Designing a Minibinder for a RES Domain Protein

The target is a RES domain-containing protein from Bacteroidota, and the sequence may cover just one domain of it.

Target sequence: MDVFRIVQQEIRTRDLSGTGAFKVGGRWNSRGVYMLYTSGNSSLALLENLVHFDRFSVPDKLFLMTLELSDKAPLLLIKDTDYPDHWLQTDQTANRRLGDGWMHANRHLGIRVRSAVNPTDYNYLLNPLFAGFAELVTIKKVTALDLDNRLKGA

The site combines a largely hydrophobic helical surface, loops bearing charged side chains, and neighboring strands. The binder has 68 residues, arranged as two helices joined by a long loop.

Starting binder: SFTERDERQIAAALRAARRRRAENNGGPSGPFPFGFDDDDDDDSSSPSFSSDDEFIEWAIAIMREFFS

Folding the sequences together gives this model.
């Protein structure tokens, strides 16, 4: 199956380490926990980035990574009853505890969670430390998006 | 393809995200690990928008081209 990730620098289009999440944390991981955030479709991947742009400083290029997950990749699909009660709110403590637990248990290549931005769609939280990660996750292609032409009027 | 209904859904999601940002005292809404790098900003100056509506129209145009 394909999952999608956008990065802002070409050099990062080969980086599947989850180091960005390790450095700053996210909705589902504490600082110091590796996690690679991907989306179940390319439109969601772009939307997840666009909602976080500062209107005073937007990038002029994006790079869409298409990642192929092996059919053998073990995935945990989080049931609606297993989300923390306030997982959509600003306090991420319960979310991060749960996500850190998934990575620490190290039983799955990835975890499927609903997107907080568009809850009818899913994000896939990959564990870069999962045994056989390099065999289970393939960079299928990289597509450059030039945003400069949009700023000059379409 | 990309429809007017899809554009309205995207605009609603963008407005909701920006309302959450305003509720967090106008700062960034915290860490964003979806490939966004917060701690390394030595790039050249990026374009800016004078209003949230202008930014949202631009974001919809980007989504439309990407998925047309």
């Amino acid at each position: 199956m394909d999952v999608f990730r956008i990065v802002q620098q070409e050099i990062r289009t080969r980086d599947l380490s989850g180091t960005g999440a390790f450095k700053v944390g996210g909705r589902w991981n504490s600082r110091g926990v590796y996690m690679l955030y991907t989306s179940g479709n390319s439109s969601l991947a772009l939307l997840e980035n666009l909602v976080h742009f500062d209107r005073f400083s937007v990038p002029d290029k994006l790079f869409l990574m298409t990642l192929e997950l092996s059919d053998k990749a073990p995935l945990l699909l989080i049931k609606d009853t297993d989300y923390p009660d306030h997982w959509l709110q600003t306090d991420q403590t319960a979310n991060r505890r749960l996500g850190d637990g998934w990575m620490h248990a190290n039983r799955h290549l990835g975890i499927r969670v609903r997107s907080a931005v568009n809850p009818t769609d899913y994000n896939y939280l990959l564990n870069p430390l999962f045994a056989g990660f390099a065999e289970l996750v393939t960079i299928k292609k990289v597509t450059a998006l030039d945003l400069d032409n949009r700023l000059k009027g379409a | 393809s990309f429809t007017e209904r899809d554009e309205r859904q995207i605009a609603a999601a963008l407005r909701a995200a920006r309302r959450r940002r305003a509720e967090n005292n106008g700062g960034p809404s915290g860490p964003f690990p979806f490939g966004f790098d917060d701690d390394d900003d030595d790039d050249s100056s990026s374009p800016s928008f004078s209003s949230d509506d202008e930014f949202i129209e631009w974001a919809i145009a980007i989504m439309r081209e990407f998925f047309s």

All structures and outcomes here are computed, with binding judged from predicted complexes rather than measured.

Initially, the binder's first helix lies against target L47, L50 and V51, its loop runs past target Y37 and R55, and its second helix reaches from target S43 to L147. Every change is to the binder. Each variant is compared with the baseline, the best design so far, and its changes are kept only if it ranks better.

What happens with S29Y/A59Y, in the loop and second helix? Prediction: the variant ranks worse. No reliable bound arrangement emerges. Binder S29 has no stable contact to lose, but A59 rests against target L50, where a tyrosine may be too large.

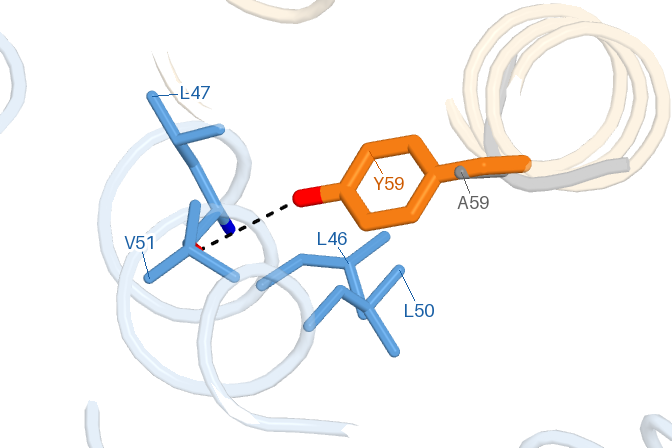
A59Y is shown near target L46, L47, L50 and V51, with the old side chain gray, the new one orange and target residues blue. Only one of the repeated predictions is pictured each time, with dashes for its possible hydrogen bonds; the discussion ignores those that don't recur across predictions.

How about P47L/S48T, side by side in the loop? Prediction: computed binding goes up, and this becomes the baseline. The proline contacts target V58 and L151; the leucine lies against target D60, L147 and D148 and forms a backbone-to-backbone hydrogen bond with V58. Unlike proline, leucine has a backbone NH to donate, which may explain the gain. Binder T48 keeps the serine's contact with target F56 and adds a hydrogen bond to its backbone, so either change could contribute.

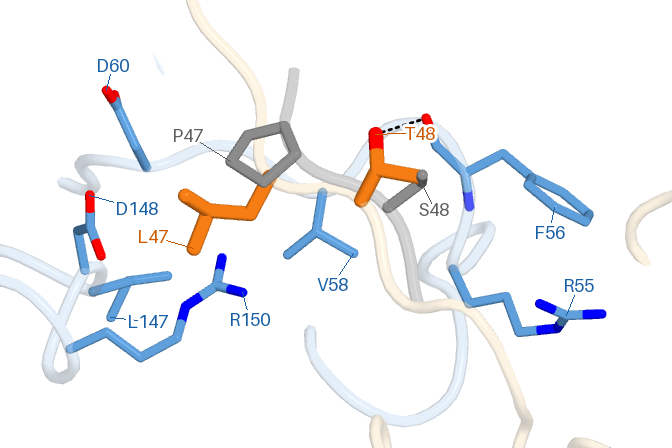
P47L/S48T is shown with target R55, F56, V58, D60, L147 and D148.

What do the loop changes D42P/S46G do? Prediction: binding is unchanged. Binder position 42 gives up a faint contact with target Q9, and position 46 trades packing against target S57 for a brush with V58. These contacts appear to carry little weight.

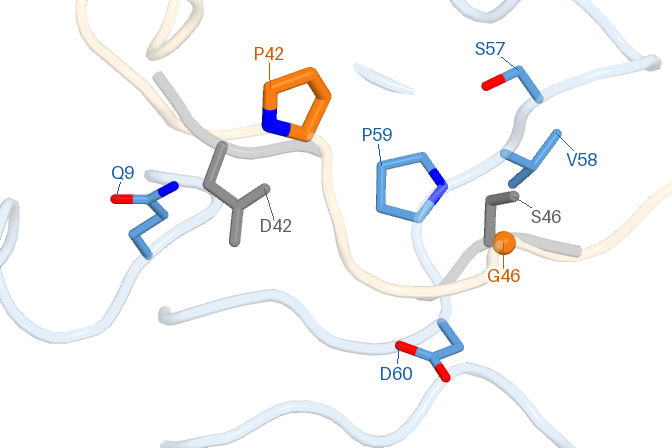
D42P/S46G is shown with target Q9, S57 and V58.

How does Q9I/F32L/F66H, spanning both helices and the loop, compare? Prediction: the combination is neutral. Binder position 9 loses its hydrogen bond to target N118. The smaller L32 keeps target H52 but lets go of E48 and N49, while H66 contacts target L145 as the phenylalanine does. The losses may be minor or offset.

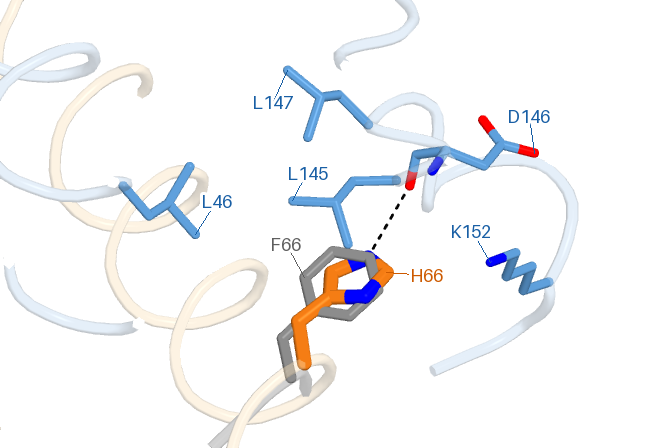
F66H is shown with target L46, L145 and L147.

What about Q9R/F32W/F49Y, in the first helix and loop? Prediction: affinity is lower. Binder W32 adds a hydrogen bond to the backbone of target E48, and Y49 keeps its backbone bonds while reaching target K152. However, R9 only grazes target N118 and T120, and binder R18 loses its bond to target V51 and sits near the like-charged R55. Local gains may be outweighed by disturbance elsewhere.

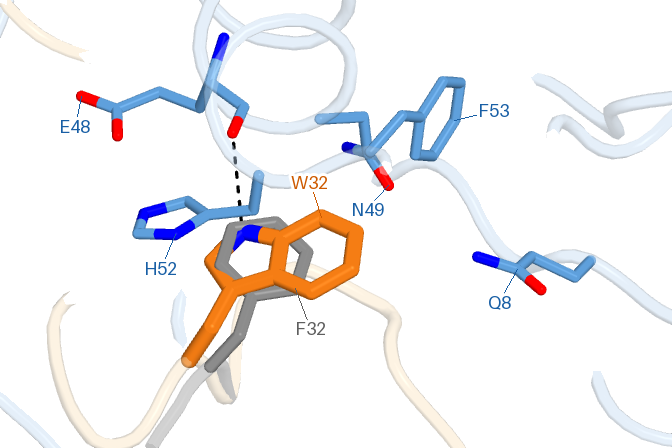
F32W is shown with target E48, N49 and H52.

Where does Q9N/S51W, at the first helix and the loop's end, lead? Prediction: the variant ranks far worse. Binder N9 no longer holds target N118. Position 51 goes from skimming target R55 to packing against V51, and the binder shifts, taking L14 off target L50 and V51 and A17 off V51. The bulky tryptophan plausibly competes with the first helix for this patch.

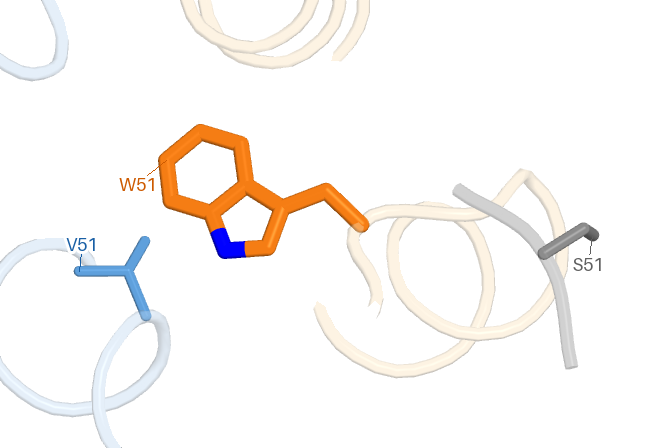
S51W is shown beside target V51, with the old binder overlaid on the new pose.

What follows from Q9I/R18Q/N24L, all in the first helix? Prediction: binding is greatly reduced. The binder cannot be placed with confidence. In the baseline, Q9 bonds to target N118, N24 has no lasting contact, and R18 donates hydrogen bonds to the backbone of target V51 and F53. Since Q9I appeared in a neutral variant, losing arginine's reach is a reasonable suspect, though N24L is not excluded.

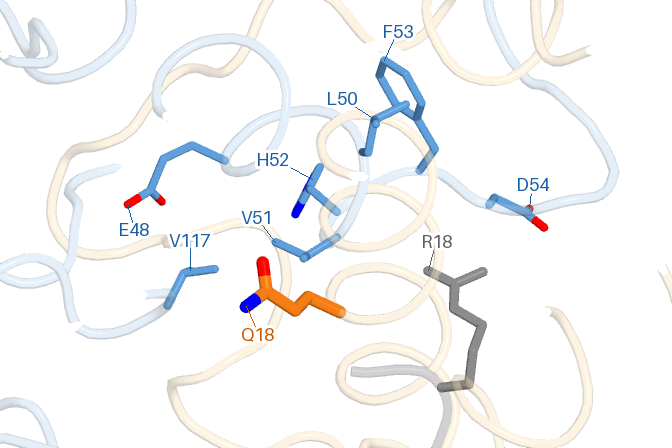
R18Q is shown near target V51 and F53, with the variant overlaid on the earlier design's pose.

Do the loop changes D40Y/S45P matter? Prediction: the design ranks about the same. Binder Y40 meets target Q8 where the aspartate has no partner, and P45, like the serine, only skims target P59 and D60. An added contact need not improve the prediction.

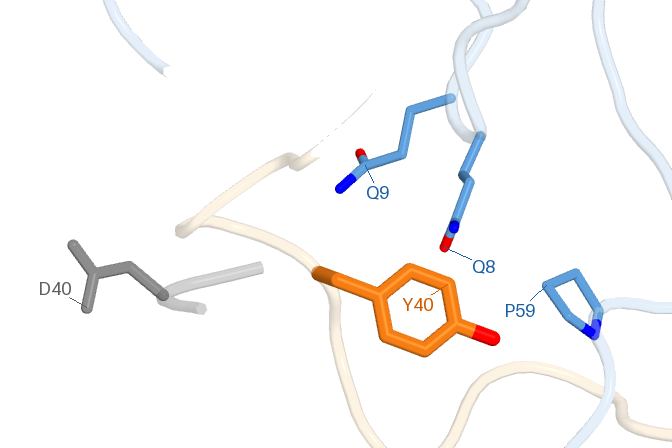
D40Y is shown with target Q8, Q9 and P59, with the old binder overlaid on the new pose.

And P31E/F36Y/S45P, also in the loop? Prediction: computed binding holds level. Binder position 31 exchanges packing against target V24 and G25 for a salt bridge with R27, but lies near the negative E48. Binder F32 also loses target E48 and N49, while positions 36 and 45 remain marginal. The gains and costs may cancel.

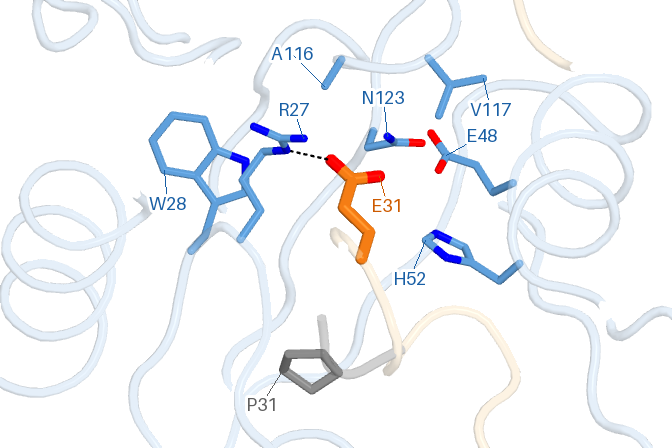
P31E is shown with target R27 and E48, with the old binder overlaid on the new pose.

How does the loop take F34Y/S45A/L47S? Prediction: the changes are deleterious. Binder Y34 retains target Y37, E48 and N123 and adds a hydrogen bond to N123, while A45 settles against target S57 and V58. But S47 loses the leucine's packing and its backbone bond to target V58, and binder T48 loses its bond to target F56. Serine also has a backbone NH, so the leucine side chain probably helps hold this segment in place.

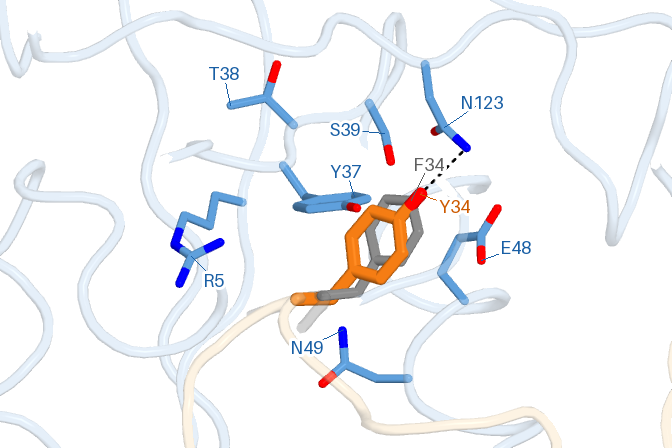
F34Y is shown with target Y37, E48 and N123.

What comes of L14F/P31M/F49W, in the first helix and loop? Prediction: computed binding goes down. Binder F14 still covers target L47, L50 and V51, and W49 keeps its contacts with target R55 and V58. Yet M31 largely leaves target V24 and G25, and binder S50 loses its backbone bond to target R55. The larger rings find no new partners, though no single cause stands out.

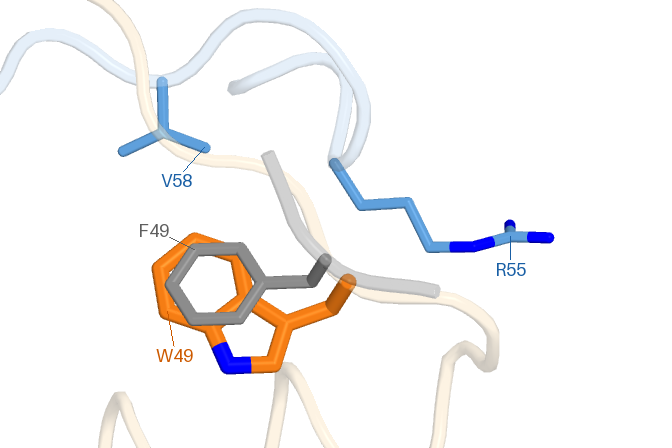
F49W is shown with target R55 and V58.

What is the effect of S45N/F55D/F67Y, in the loop and second helix? Prediction: affinity is much lower. No dependable complex is obtained. In the baseline, S45 is peripheral, F67 contacts target S42, S43 and L46, and F55 nestles against target F53, R55 and V58. Putting a charge among those largely nonpolar contacts is the likeliest problem, although it is not tested alone.

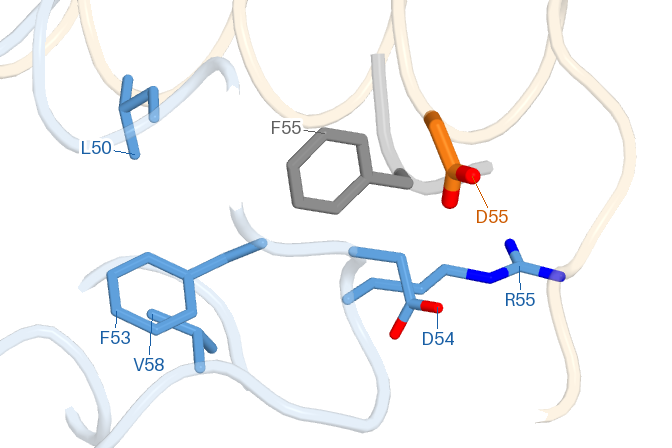
F55D is shown with target F53, R55 and V58.

What about D39E/D43R, in the loop's acidic stretch? Prediction: binding is essentially unchanged. Neither aspartate has a steady partner, and nor does E39. Binder R43 gains a hydrogen bond to target Q8 and contact with P59, perhaps offset by the cost of ordering a flexible loop.

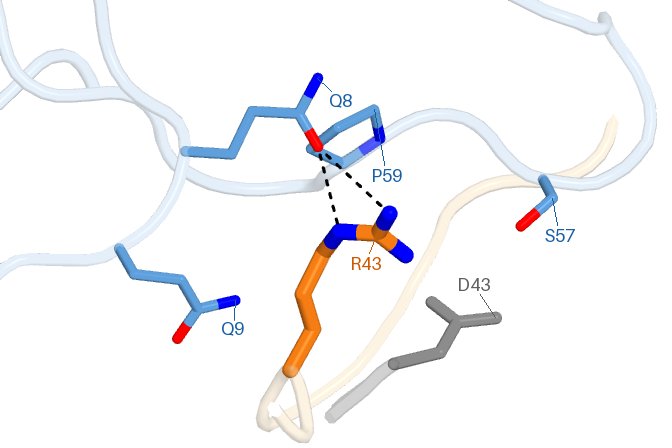
D43R is shown with target Q8 and P59.

How does F36S/A59G/F66H, in the loop and second helix, fare? Prediction: it ranks better, and all three changes enter the baseline. Binder position 36 stays marginal, brushing target Q8 instead of R5. Binder G59 eases off target L50, and H66 lies against target L46 instead of L145. Glycine might let the helix settle differently, consistent with tight space at position 59, but the contacts do not clearly explain the gain.

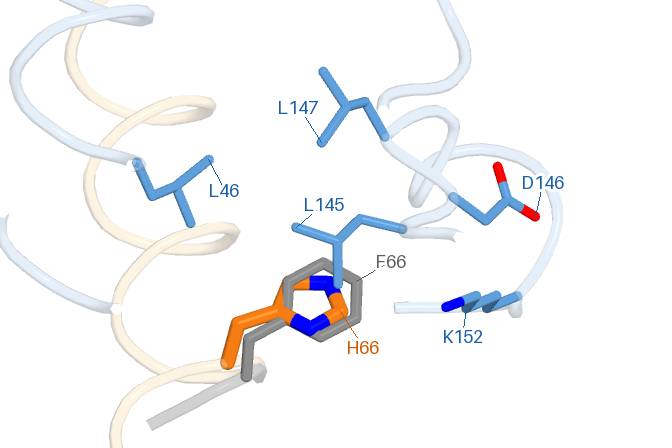
F66H is shown with target L46, L145 and L147.

What does R21N/F32L/E65G do across both helices and the loop? Prediction: binding is reduced. Binder N21 lacks the arginine's hydrogen bond to the backbone of target H52 and its contact with D54. Binder G65 forfeits a salt bridge with target K152, and L32 keeps target H52 but loses N49. F32L was tolerated in an earlier combination, which points toward the lost polar contacts.

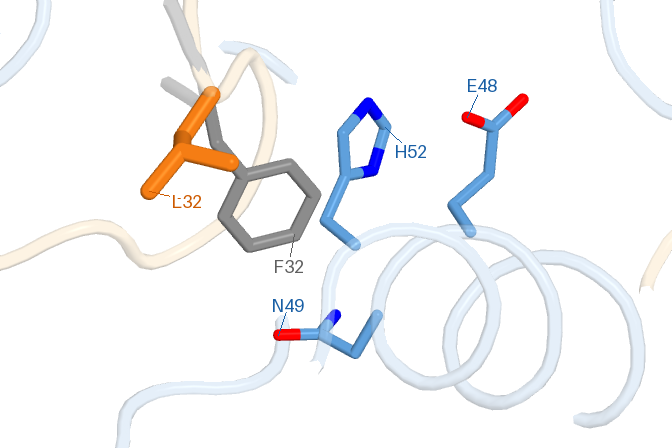
F32L is shown with target E48, N49 and H52.

And F32T/W58A, in the loop and second helix? Prediction: the pair ranks worse. Binder T32 retains only target H52. The tryptophan spans target L50, V58 and L147 and hydrogen-bonds to the L147 backbone, whereas alanine touches just L151. Binder F49 and I62 pick up nearby contacts, apparently without making up the loss.

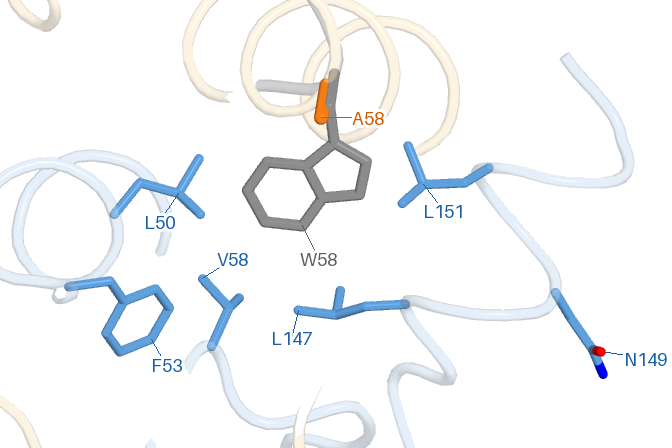
W58A is shown with target L50, V58, L147 and L151.

What happens with the loop changes P33L/F49M? Prediction: computed binding drops sharply. Binder P33 fits against target G26 and Y37 with a backbone hydrogen bond to R5, while leucine makes only glancing contacts. Binder M49 contacts target D54, abandoning V58 and the backbone bonds to R55. Those bonds survive with tyrosine or tryptophan, suggesting that a ring helps position the backbone, though either change could drive the fall.

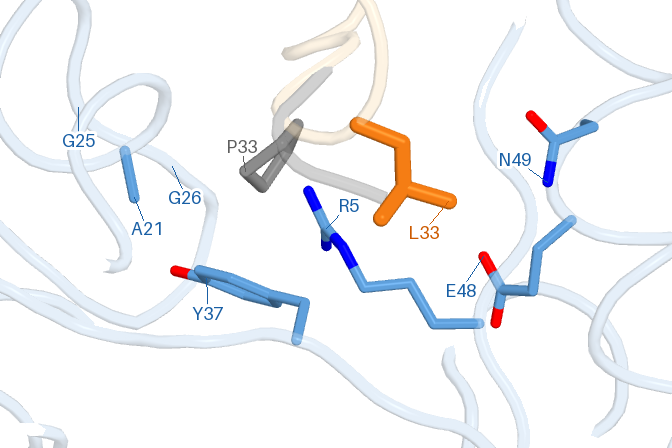
P33L is shown with target R5, G26, Y37 and E48.

How about G35F/D37E/W58Y, in the loop and second helix? Prediction: the set is deleterious. Binder F35 reaches target Q8, H52 and F53 but loses the glycine's backbone bond to R5, and E37 loses the aspartate's hold on target G20. Like alanine, Y58 contacts only target L151, suggesting that a smaller aromatic ring cannot stand in for tryptophan.

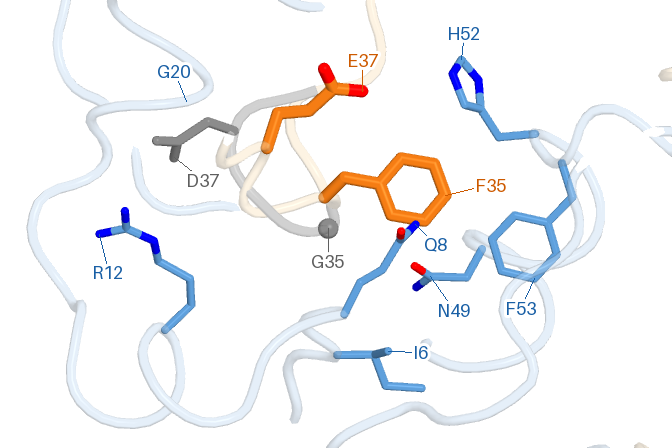
G35F/D37E is shown with target Q8, G20, H52 and F53.

What results from Q9I/S44D/F67M, across both helices and the loop? Prediction: affinity is higher, and the changes are kept. Binder I9 packs against target N118, where Q9 has no steady contact in this baseline. Binder D44, like the serine, has no partner, and M67 keeps contact with target S43. Binder I10 regains target L47 and R18 its bond to target V51, so a better seated first helix may account for the gain.

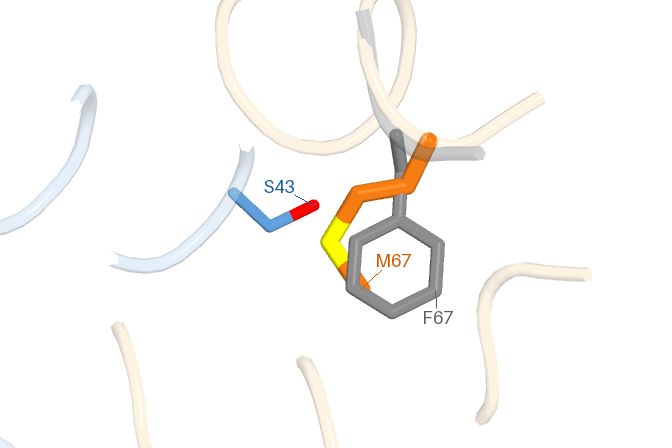
F67M is shown beside target S43.

This variant is the overall best, ranking far better than the start with a confidently predicted interface. It carries Q9I/F36S/S44D/P47L/S48T/A59G/F66H/F67M.

Final binder: SFTERDERIIAAALRAARRRRAENNGGPSGPFPFGSDDDDDDDDSSLTFSSDDEFIEWGIAIMREHMS

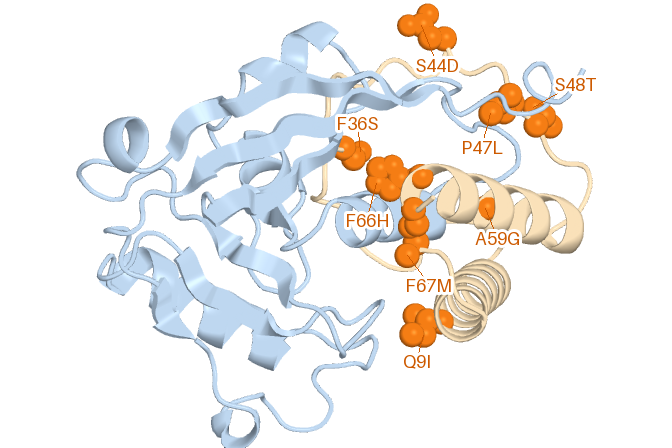
The final complex shows the target in pale blue, the binder in pale orange and the side chains that differ from the start as orange spheres.

What does this target want from a binder? Because changes came in groups, each preference is an inference. The predictions favor hydrophobic cover for target L46, L47, L50, V51, V58 and L147, supplied by binder L14, F55, W58, I62 and M63, with a small residue at position 59. In the loop, they favor binder P33 and F34 against target Y37, and L47, T48 and F49 making hydrogen bonds with the backbone of target R55, F56 and V58. Around this core, they favor arginines at binder 18 and 21 to reach the backbone of target V51 to F53, and acidic residues at 52 and 65 opposite target R55 and K152.

The predictions argue against bulk at binder 51 or 59, charge at 55, and anything smaller than tryptophan at 58. Extra contacts from the acidic stretch of the loop bring little predicted benefit, and new ones elsewhere are best not bought at the cost of the established backbone bonds.